The target was HxsD, a His-Xaa-Ser system protein from Bacteroidota, in a sequence that may represent a single domain. The binder, a 126-residue nanobody, was modelled against a helical surface that mixes hydrophobic and acidic side chains. Structures and outcomes were all computed, and no binding was measured.

Target sequence: MEKEYQFKLVEGQFAPSEAGKVLFSLINNKINYHNLEKFSNQIRFDEDNLHSKTRLEILSEASAYIKDLISEASLKNMELKIEGVIQIVLLPKSKTEVDV

Starting nanobody: QVQLVESGGGLVQAGGSLRLSCAASGRTSGILVMGWFRQAQGKEREFVATILRYTRSTYYTNSVKGRFTISRDDATNTVYLQMNSLKPEDTAIYYCAASRELRLTIEVSASDYDYWGQGTQVTVSS

The two are predicted to dock like this:
């Protein structure tokens, strides 16, 4: 039987500068991870680079969007309500060659 | 609510060009992905092209690479599909689609899109 776990990693109402610190820390960490993975795979395995390249493009898009939102909130004297939930499901190991 | 209105379809001879437009209106803030799908008679709707709002990164289905170009004008919330070197196989109803969600993969499935236009007919004669 599969178990499902969740917790709120980020929750609250943030001033624009506070929202930036929280969100860009998370996004930059993911970008750095995929940059290191892309570099390593480029040396070893060319096909794995496509998956990391796509994720880097999407993370770059998210970073630009969030920067625009924070700028708008600052200009309009508004705050950002943020909720980030982590959901974890334990799954049986597959015998097929499924890769992340 | 978001409304998408396509224009620019029509009849063209093989080898010709058309430029499709999709104007977005309503609550367009937060739309992050726009793209084009097409549906030929008797076939399922298939992905053609997509463009991201901020980075302008693009993705195309293989059959149109090098012939079609997607672009975006942020001032008018309009997305364009420049279709060159048209073939009879490009004959279809072309649909504009948009999404507020940004996934970690390029969105090529119709189910990933929240908003759809009515479609514009493109007919390529031999």
């Amino acid at each position: 039987m599969e178990k499902e776990y969740q917790f709120k990693l980020v929750e609250g109402q943030f001033a624009p500068s506070e929202a930036g610190k929280v969100l860009f820390s998370l996004i930059n960490n993911k970008i750095n991870y995929h940059n290191l993975e892309k570099f390593s795979n480029q040396i070893r395995f060319d096909e794995d680079n496509l998956h990391s390249k796509t994720r880097l493009e999407i993370l770059s898009e998210a970073s630009a969007y969030i920067k625009d939102l924070i700028s708008e909130a600052s200009l309009k004297n508004m705050e950002l309500k943020i909720e980030g939930v982590i959901q974890i499901v334990l799954l049986p190991k597959s015998k097929t060659e499924v890769d992340v | 609510q978001v409304q998408l209105v396509e224009s620019g379809g029509g009849l063209v001879q093989a080898g010709g060009s058309l430029r499709l437009s999709c104007a977005a209106s309503g609550r367009t803030s937060g739309i992050l992905v726009m793209g084009w799908f097409r549906q030929a008679q008797g076939k399922e709707r298939e992905f053609v092209a997509t463009i991201l709002r901020y980075t302008r990164s693009t993705y195309y289905t293989n059959s149109v690479k090098g012939r079609f170009t997607i672009s975006r004008d942020d001032a008018t919330n309009t997305v364009y599909l420049q279709m060159n070197s048209l073939k009879p196989e490009d004959t279809a109803i072309y649909y504009c689609a948009a999404s507020r969600e940004l996934r970690l993969t390029i969105e090529v499935s119709a189910s990933d899109y929240d908003y759809w236009g009515q479609g514009t007919q493109v007919t390529v004669s031999s």

Residues are numbered sequentially along each chain, not by an antibody scheme. Initially, the binder's CDR1 touched target Tyr65, CDR2 gathered around target Glu61 and reached Asp68, and CDR3 lay along target Thr54 to Ala62. Each mutant was built on and compared with the best design so far, called the reference. Substitutions were always in the binder.

## Mutant 1

This mutant carried glycine in place of Leu52, threonine in place of Ser57 (both CDR2) and tyrosine in place of Arg103 (CDR3). Leu52 had packed against target Glu61, while Ser57 and Arg103 had only grazed target Glu57 and Ile58, respectively. Predicted binding was much weaker, and no reliable pose emerged. Glycine may have left a gap and loosened the loop, but the substitutions could not be judged separately.

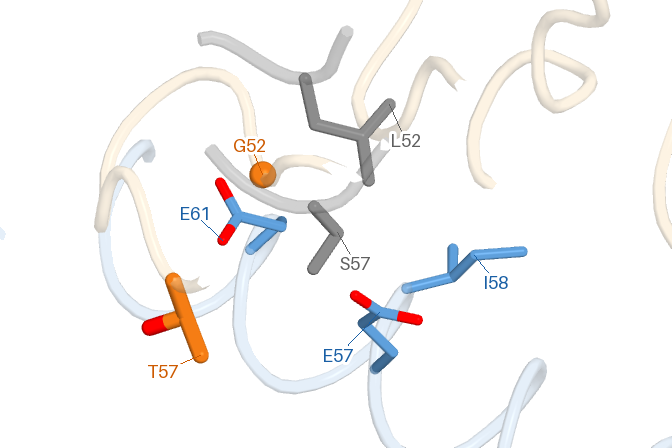
Glycine in place of Leu52 and threonine in place of Ser57, with old side chains in gray, new ones in orange and target Glu57, Ile58 and Glu61 in blue. Throughout, dashed lines are the polar contacts of just the one model drawn; the text goes by what most predictions agree on, which may be fewer bonds.

## Mutant 2

Arginine was introduced in place of Tyr54 in CDR2. The tyrosine had packed against target Glu61, Ala64, Tyr65 and Asp68, hydrogen bonding to Asp68 and, through its backbone, to Glu61. Predicted affinity was far lower, and the complex could not be modelled with confidence. Although its charge complements these acidic residues, flexible arginine probably could not reproduce the ring's broad packing.

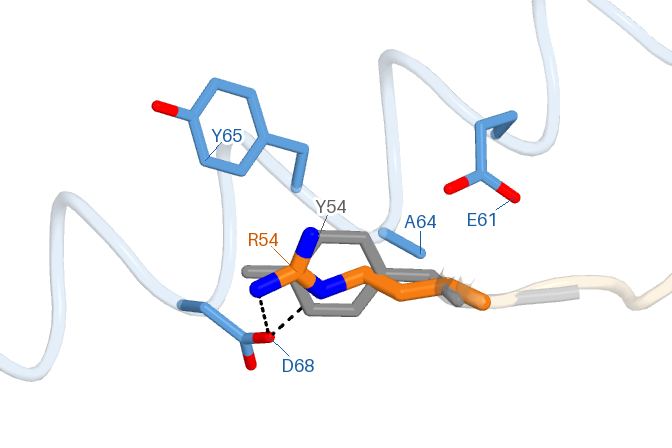
Arginine in place of Tyr54, with target Glu61, Ala64, Tyr65 and Asp68.

## Mutant 3

Serine was put in place of Leu32, a CDR1 residue that rested on target Tyr65. Predicted binding was reduced. The serine no longer packed on Tyr65 and only brushed target Glu61, suggesting that a small polar side chain could not cover the aromatic ring as leucine had.

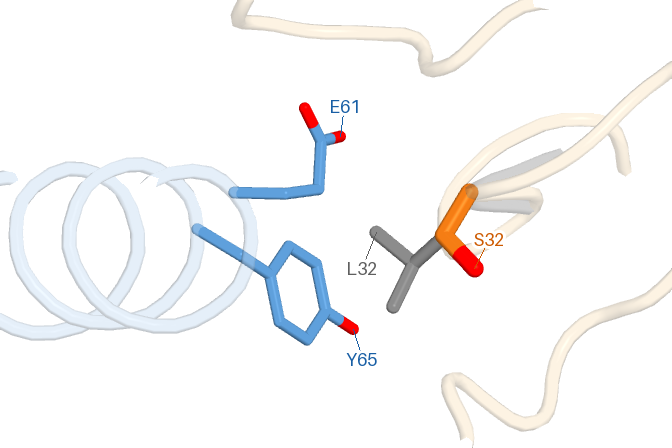
Serine in place of Leu32, with target Glu61 and Tyr65.

## Mutant 4

The sole substitution was lysine in place of Arg103, which made marginal contact with target Ile58. Predicted binding was essentially unchanged, and the reference was kept. Lysine touched Ile58 just as lightly, so exchanging one long, positive side chain for another at this peripheral position appeared to matter little.

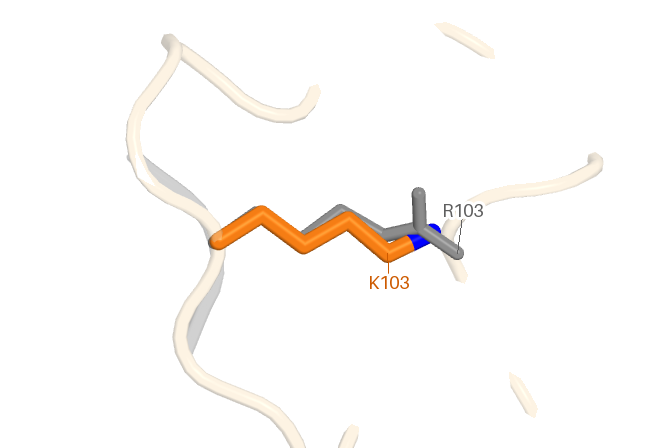
Lysine in place of Arg103, with no target residue near enough to be drawn.

## Mutant 5

CDR3 received isoleucine in place of Leu102, glutamine in place of Thr105 and threonine in place of Ile106. Leu102 had packed against target Ile58, Glu61 and Ala62, Thr105 had skimmed target Thr54 and Ile58, and Ile106 had rested on Thr54. The combination was computed to be unfavorable and gave no dependable pose. Altered branching at 102 or added polarity at 106 may have disturbed the loop's hydrophobic face.

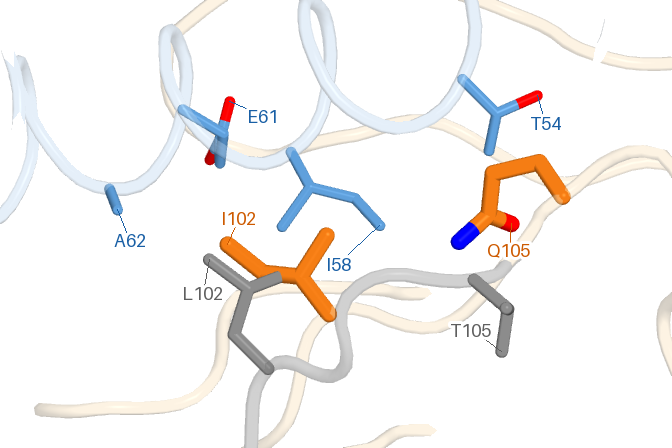
Isoleucine in place of Leu102 and glutamine in place of Thr105, with target Thr54, Ile58, Glu61 and Ala62.

## Mutant 6

This mutant combined arginine in place of Leu32, isoleucine in place of Leu102 and glycine in place of Leu104. The leucines had covered target Tyr65, the patch around target Ile58 and Ala62, and target Ile58 and Leu59, respectively. Predicted affinity was much lower, and the binder's placement was uncertain. Hydrophobic packing was plausibly lost in both CDR1 and CDR3.

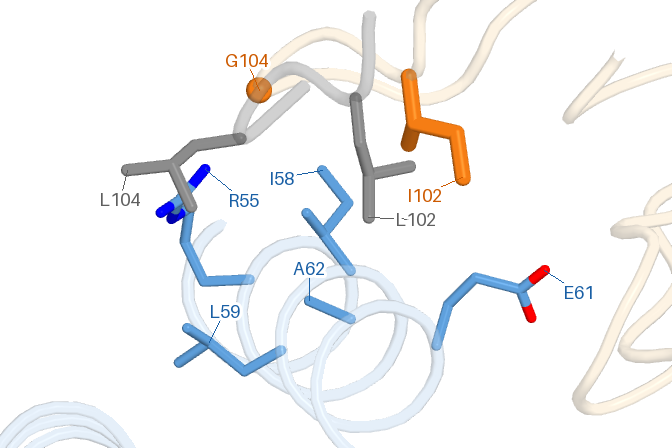
Isoleucine in place of Leu102 and glycine in place of Leu104, with target Arg55, Ile58, Leu59, Glu61 and Ala62.

## Mutant 7

The substitutions were asparagine in place of Gly30 (CDR1), phenylalanine in place of Leu32 and valine in place of Ile106. Gly30 had no consistent target contact, whereas Leu32 met target Tyr65 and Ile106 met target Thr54. Predicted binding was weaker, with no trustworthy pose. Both contact positions stayed hydrophobic, so side-chain size, or the loss of glycine's backbone freedom, may have been responsible.

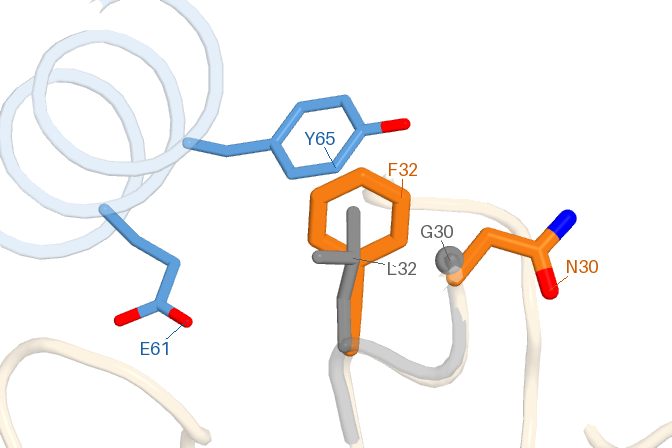
Phenylalanine in place of Leu32 and asparagine in place of Gly30, with target Glu61 and Tyr65.

## Mutant 8

Valine in place of Met34 (CDR1) accompanied arginine in place of Tyr54 and glycine in place of Leu104. Met34 had no regular partner on the target, Tyr54 spanned target Glu61 to Asp68, and Leu104 lay on target Ile58 and Leu59. The set was computed to be strongly unfavorable, and no pose was well supported. The arginine alone had caused a large predicted loss in mutant 2, so little could be inferred about its companions.

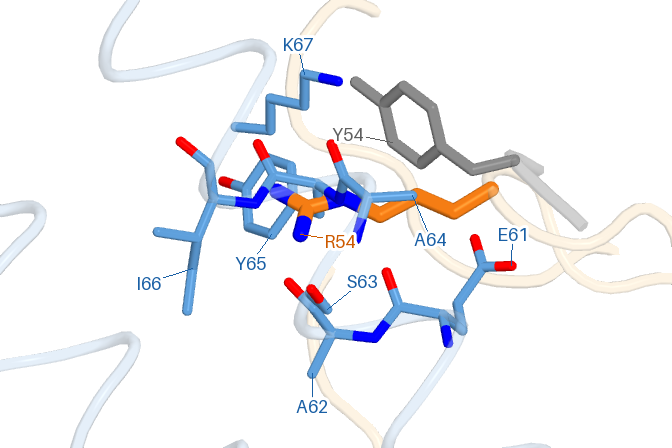
Arginine in place of Tyr54, laid onto the reference pose, with target residues including Glu61, Ala64 and Tyr65.

## Mutant 9

Proline was tested in place of Tyr54, the residue that lay across target Ala64 and Tyr65 and hydrogen bonded to target Glu61 and Asp68. Predicted binding was greatly reduced, and the model settled on no convincing pose. Proline lacks the aromatic ring, the hydroxyl and the backbone NH, and its rigidity may also have distorted CDR2.

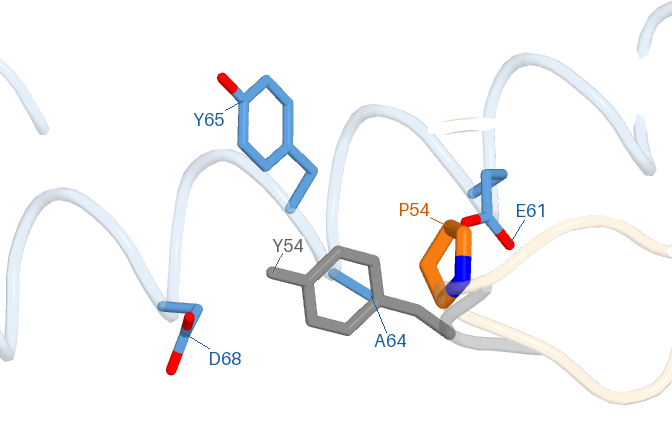
Proline in place of Tyr54, laid onto the reference pose, with target Glu61, Ala64, Tyr65 and Asp68.

## Mutant 10

This mutant had only valine in place of Leu102, which sat against target Ile58, Glu61 and Ala62. Predicted affinity was lower, and the binding geometry was unresolved. Valine is shorter and branches nearer the backbone, so the position seemed to need leucine's shape as well as its hydrophobicity.

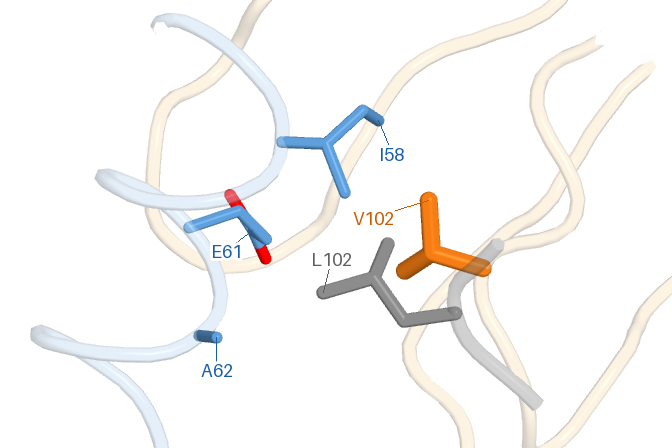
Valine in place of Leu102, laid onto the reference pose, with target Ile58, Glu61 and Ala62.

## Mutant 11

Lysine was introduced in place of Leu52, which packed against target Glu61. Predicted binding stayed about the same, and the reference stood. Lysine also packed against Glu61, without an evident salt bridge. Its long aliphatic stem probably stood in for leucine, which the glycine of mutant 1 could not have done.

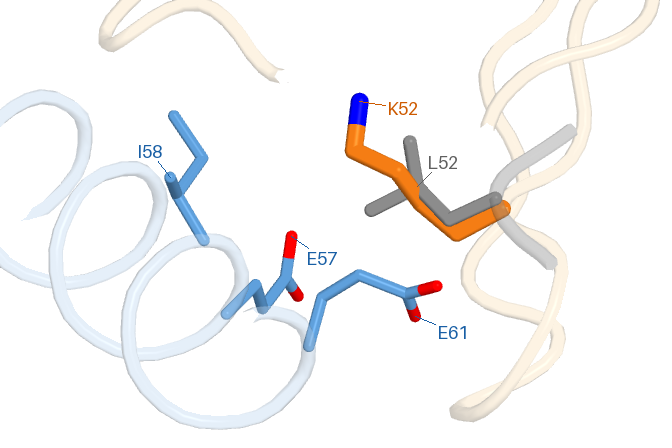
Lysine in place of Leu52, with target Glu57, Ile58 and Glu61.

## Mutant 12

All the CDRs were altered, with proline in place of Leu32, valine in place of Tyr54 and proline in place of Leu104. The original residues had contacted target Tyr65, the stretch from target Glu61 to Asp68, and target Ile58 and Leu59, respectively. Predicted binding was far weaker, and no credible complex was obtained. Losing the tyrosine might have sufficed, although the prolines could also have reshaped their loops.

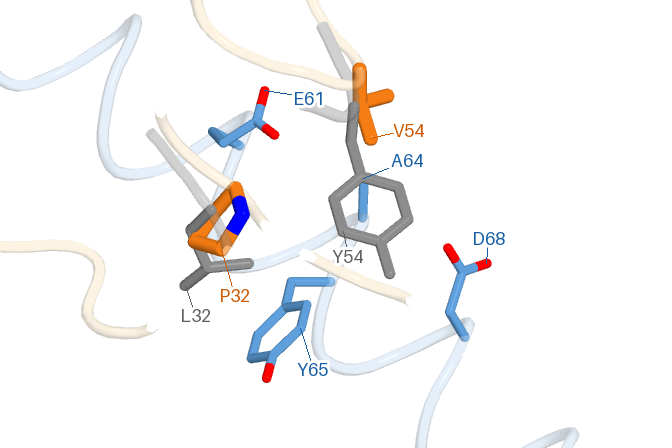
Valine in place of Tyr54 and proline in place of Leu32, with target Glu61, Ala64, Tyr65 and Asp68.

## Mutant 13

Glutamate in place of Leu32 was combined with serine in place of Tyr54 and isoleucine in place of Leu104. Leu32 and Tyr54 had both packed on target Tyr65, and Leu104 on target Ile58 and Leu59. Predicted affinity fell sharply, leaving the pose in doubt. Serine was probably too short to reach target Asp68, and glutamate brought negative charge toward an already acidic surface.

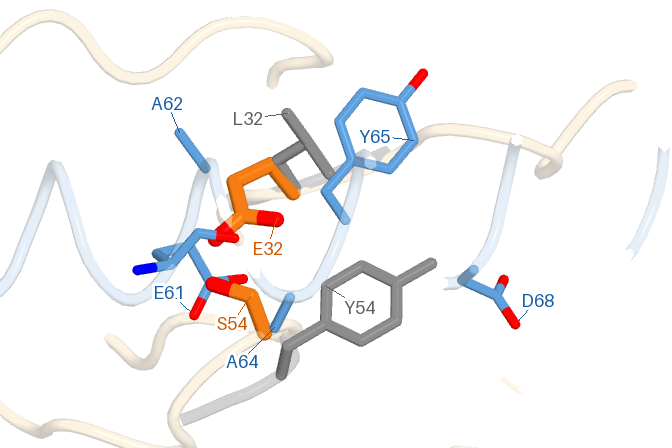
Serine in place of Tyr54 and glutamate in place of Leu32, laid onto the reference pose, with target Glu61, Ala62, Ala64, Tyr65 and Asp68.

## Mutant 14

Threonine was put in place of Ser57, which only grazed target Glu57. Predicted binding was improved, and this mutant became the reference. The threonine packed against Glu57, probably because its extra methyl group filled space that serine left open. The predicted loss in mutant 1, which shared this substitution, therefore probably arose from the accompanying changes.

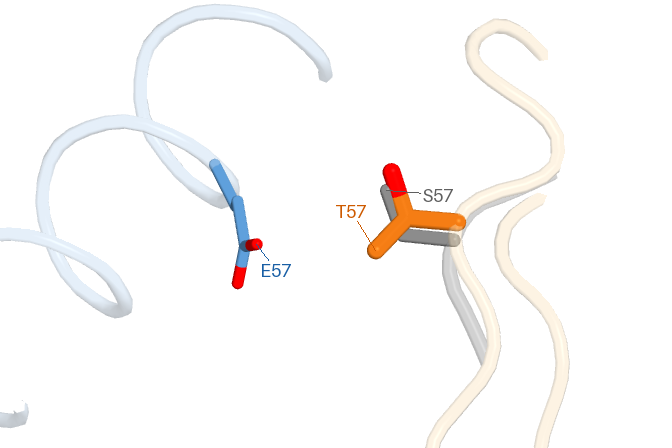
Threonine in place of Ser57, with target Glu57.

## Mutant 15

This mutant added threonine in place of Met34 and, in CDR3, proline in place of Glu107 and glutamine in place of Asp112. None of the original residues touched the target consistently. Predicted affinity was higher, and the mutant was adopted as the reference.

The new residues likewise made no lasting contact. Elsewhere, binder Leu104 regained the packing on target Leu59 seen in the starting design, and binder Ile106 lost a contact with target Leu50. These shifts did not clearly explain the result. A stiffer CDR3 or less negative charge may have helped, but no substitution was tested alone.

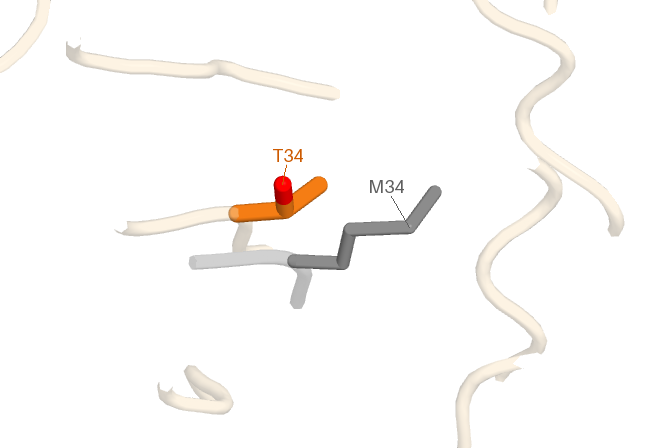
Threonine in place of Met34, with no target residue close enough to appear.

## Mutant 16

The substitutions were alanine in place of Thr58 (CDR2), threonine in place of Glu101 and threonine in place of Val108 (both CDR3). These positions had no persistent target contacts. Predicted binding was stronger, making this the new reference.

The replacements also stayed out of regular contact, while packing was lost between binder Tyr59 and target Glu57 and between binder Leu104 and target Ile58. The contacts thus did not account for the gain, which may have reflected loop conformation or the removal of another acidic residue.

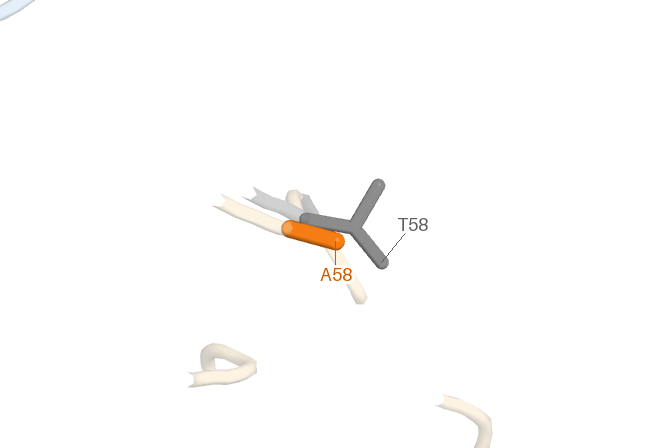
Alanine in place of Thr58, with no target residue within drawing range.

## Mutant 17

This mutant carried lysine in place of Leu32, aspartate in place of Thr55 (CDR2) and serine in place of Leu102. The leucines had packed on target Tyr65 and on target Ile58, Glu61 and Ala62, respectively. Thr55 had touched target Ser60 and Glu61, hydrogen bonding to the latter through both side chain and backbone. The combination was computed to be highly unfavorable and yielded no reliable pose. Aspartate would be expected to repel Glu61, and losing the leucines may have compounded this.

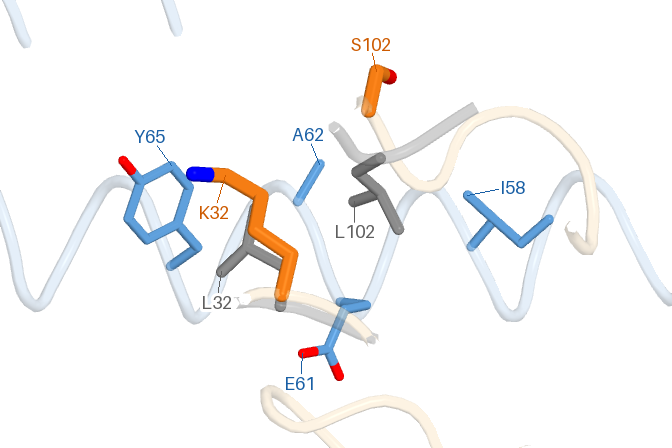
Serine in place of Leu102 and lysine in place of Leu32, laid onto the reference pose, with target Ile58, Glu61, Ala62 and Tyr65.

## Mutant 18

Asparagine in place of Leu52 was joined by arginine in place of Thr57 and isoleucine in place of Leu104. Leu52 had packed on target Glu61 and Thr57 on target Glu57. Leu104 by now packed on target Arg55 and Leu59, with a backbone hydrogen bond to Arg55. Predicted binding was much reduced, and the binder could not be confidently placed. Asparagine's shorter nonpolar portion, arginine's bulk or isoleucine's branching could each have spoiled the fit.

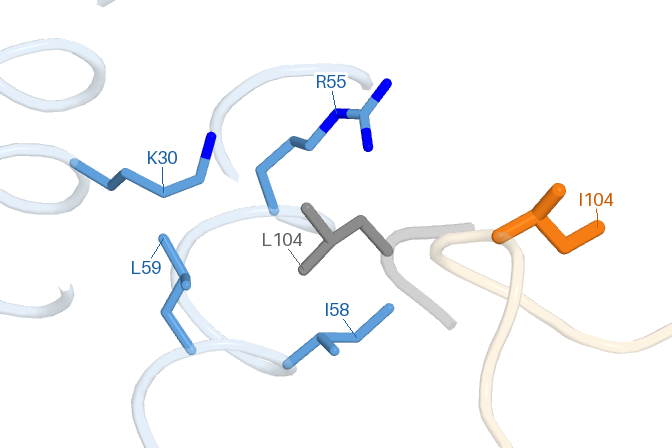
Isoleucine in place of Leu104, laid onto the reference pose, with target Lys30, Arg55, Ile58 and Leu59.

## Final design and target preferences

The best design was mutant 16, which retained the substitutions of mutants 14 and 15. Its predicted binding was much stronger than that of the starting nanobody, although its interface was modelled with only moderate confidence.

Final nanobody: QVQLVESGGGLVQAGGSLRLSCAASGRTSGILVTGWFRQAQGKEREFVATILRYTRTAYYTNSVKGRFTISRDDATNTVYLQMNSLKPEDTAIYYCAASRTLRLTIPTSASQYDYWGQGTQVTVSS

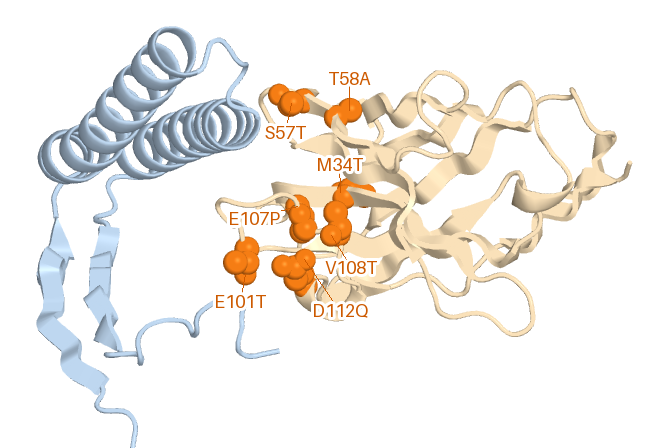
The final complex, with the target in pale blue, the binder in pale orange and side chains that differ from the start as orange spheres.

The predictions favored a CDR2 built around target Glu61, with backbone hydrogen bonds from binder Arg53, Tyr54 and Thr55 and a further bond from the Thr55 side chain. Tyrosine was preferred at binder position 54, where it covered target Ala64 and Tyr65 and reached Asp68. Position 52 accepted leucine or lysine, both offering aliphatic packing. Target Glu57 was better served by threonine than serine at binder position 57, and also hydrogen bonded to binder Tyr59.

On either side, the predictions favored leucine at binder position 32, against target Tyr65, and at 102, against target Ile58 and Ala62. Binder Leu104 and Ile106 extended the interface to target Arg55, Leu59 and Thr54, although neither was varied alone. The predictions argued against replacing Tyr54, even with a complementary charge, and against shortening Leu32 or Leu102. Less directly, they argued against glycine, proline or acidic residues at contact positions. They favored keeping this core, refining its edge and varying nearby loop residues, where both beneficial sets of substitutions removed negative charge.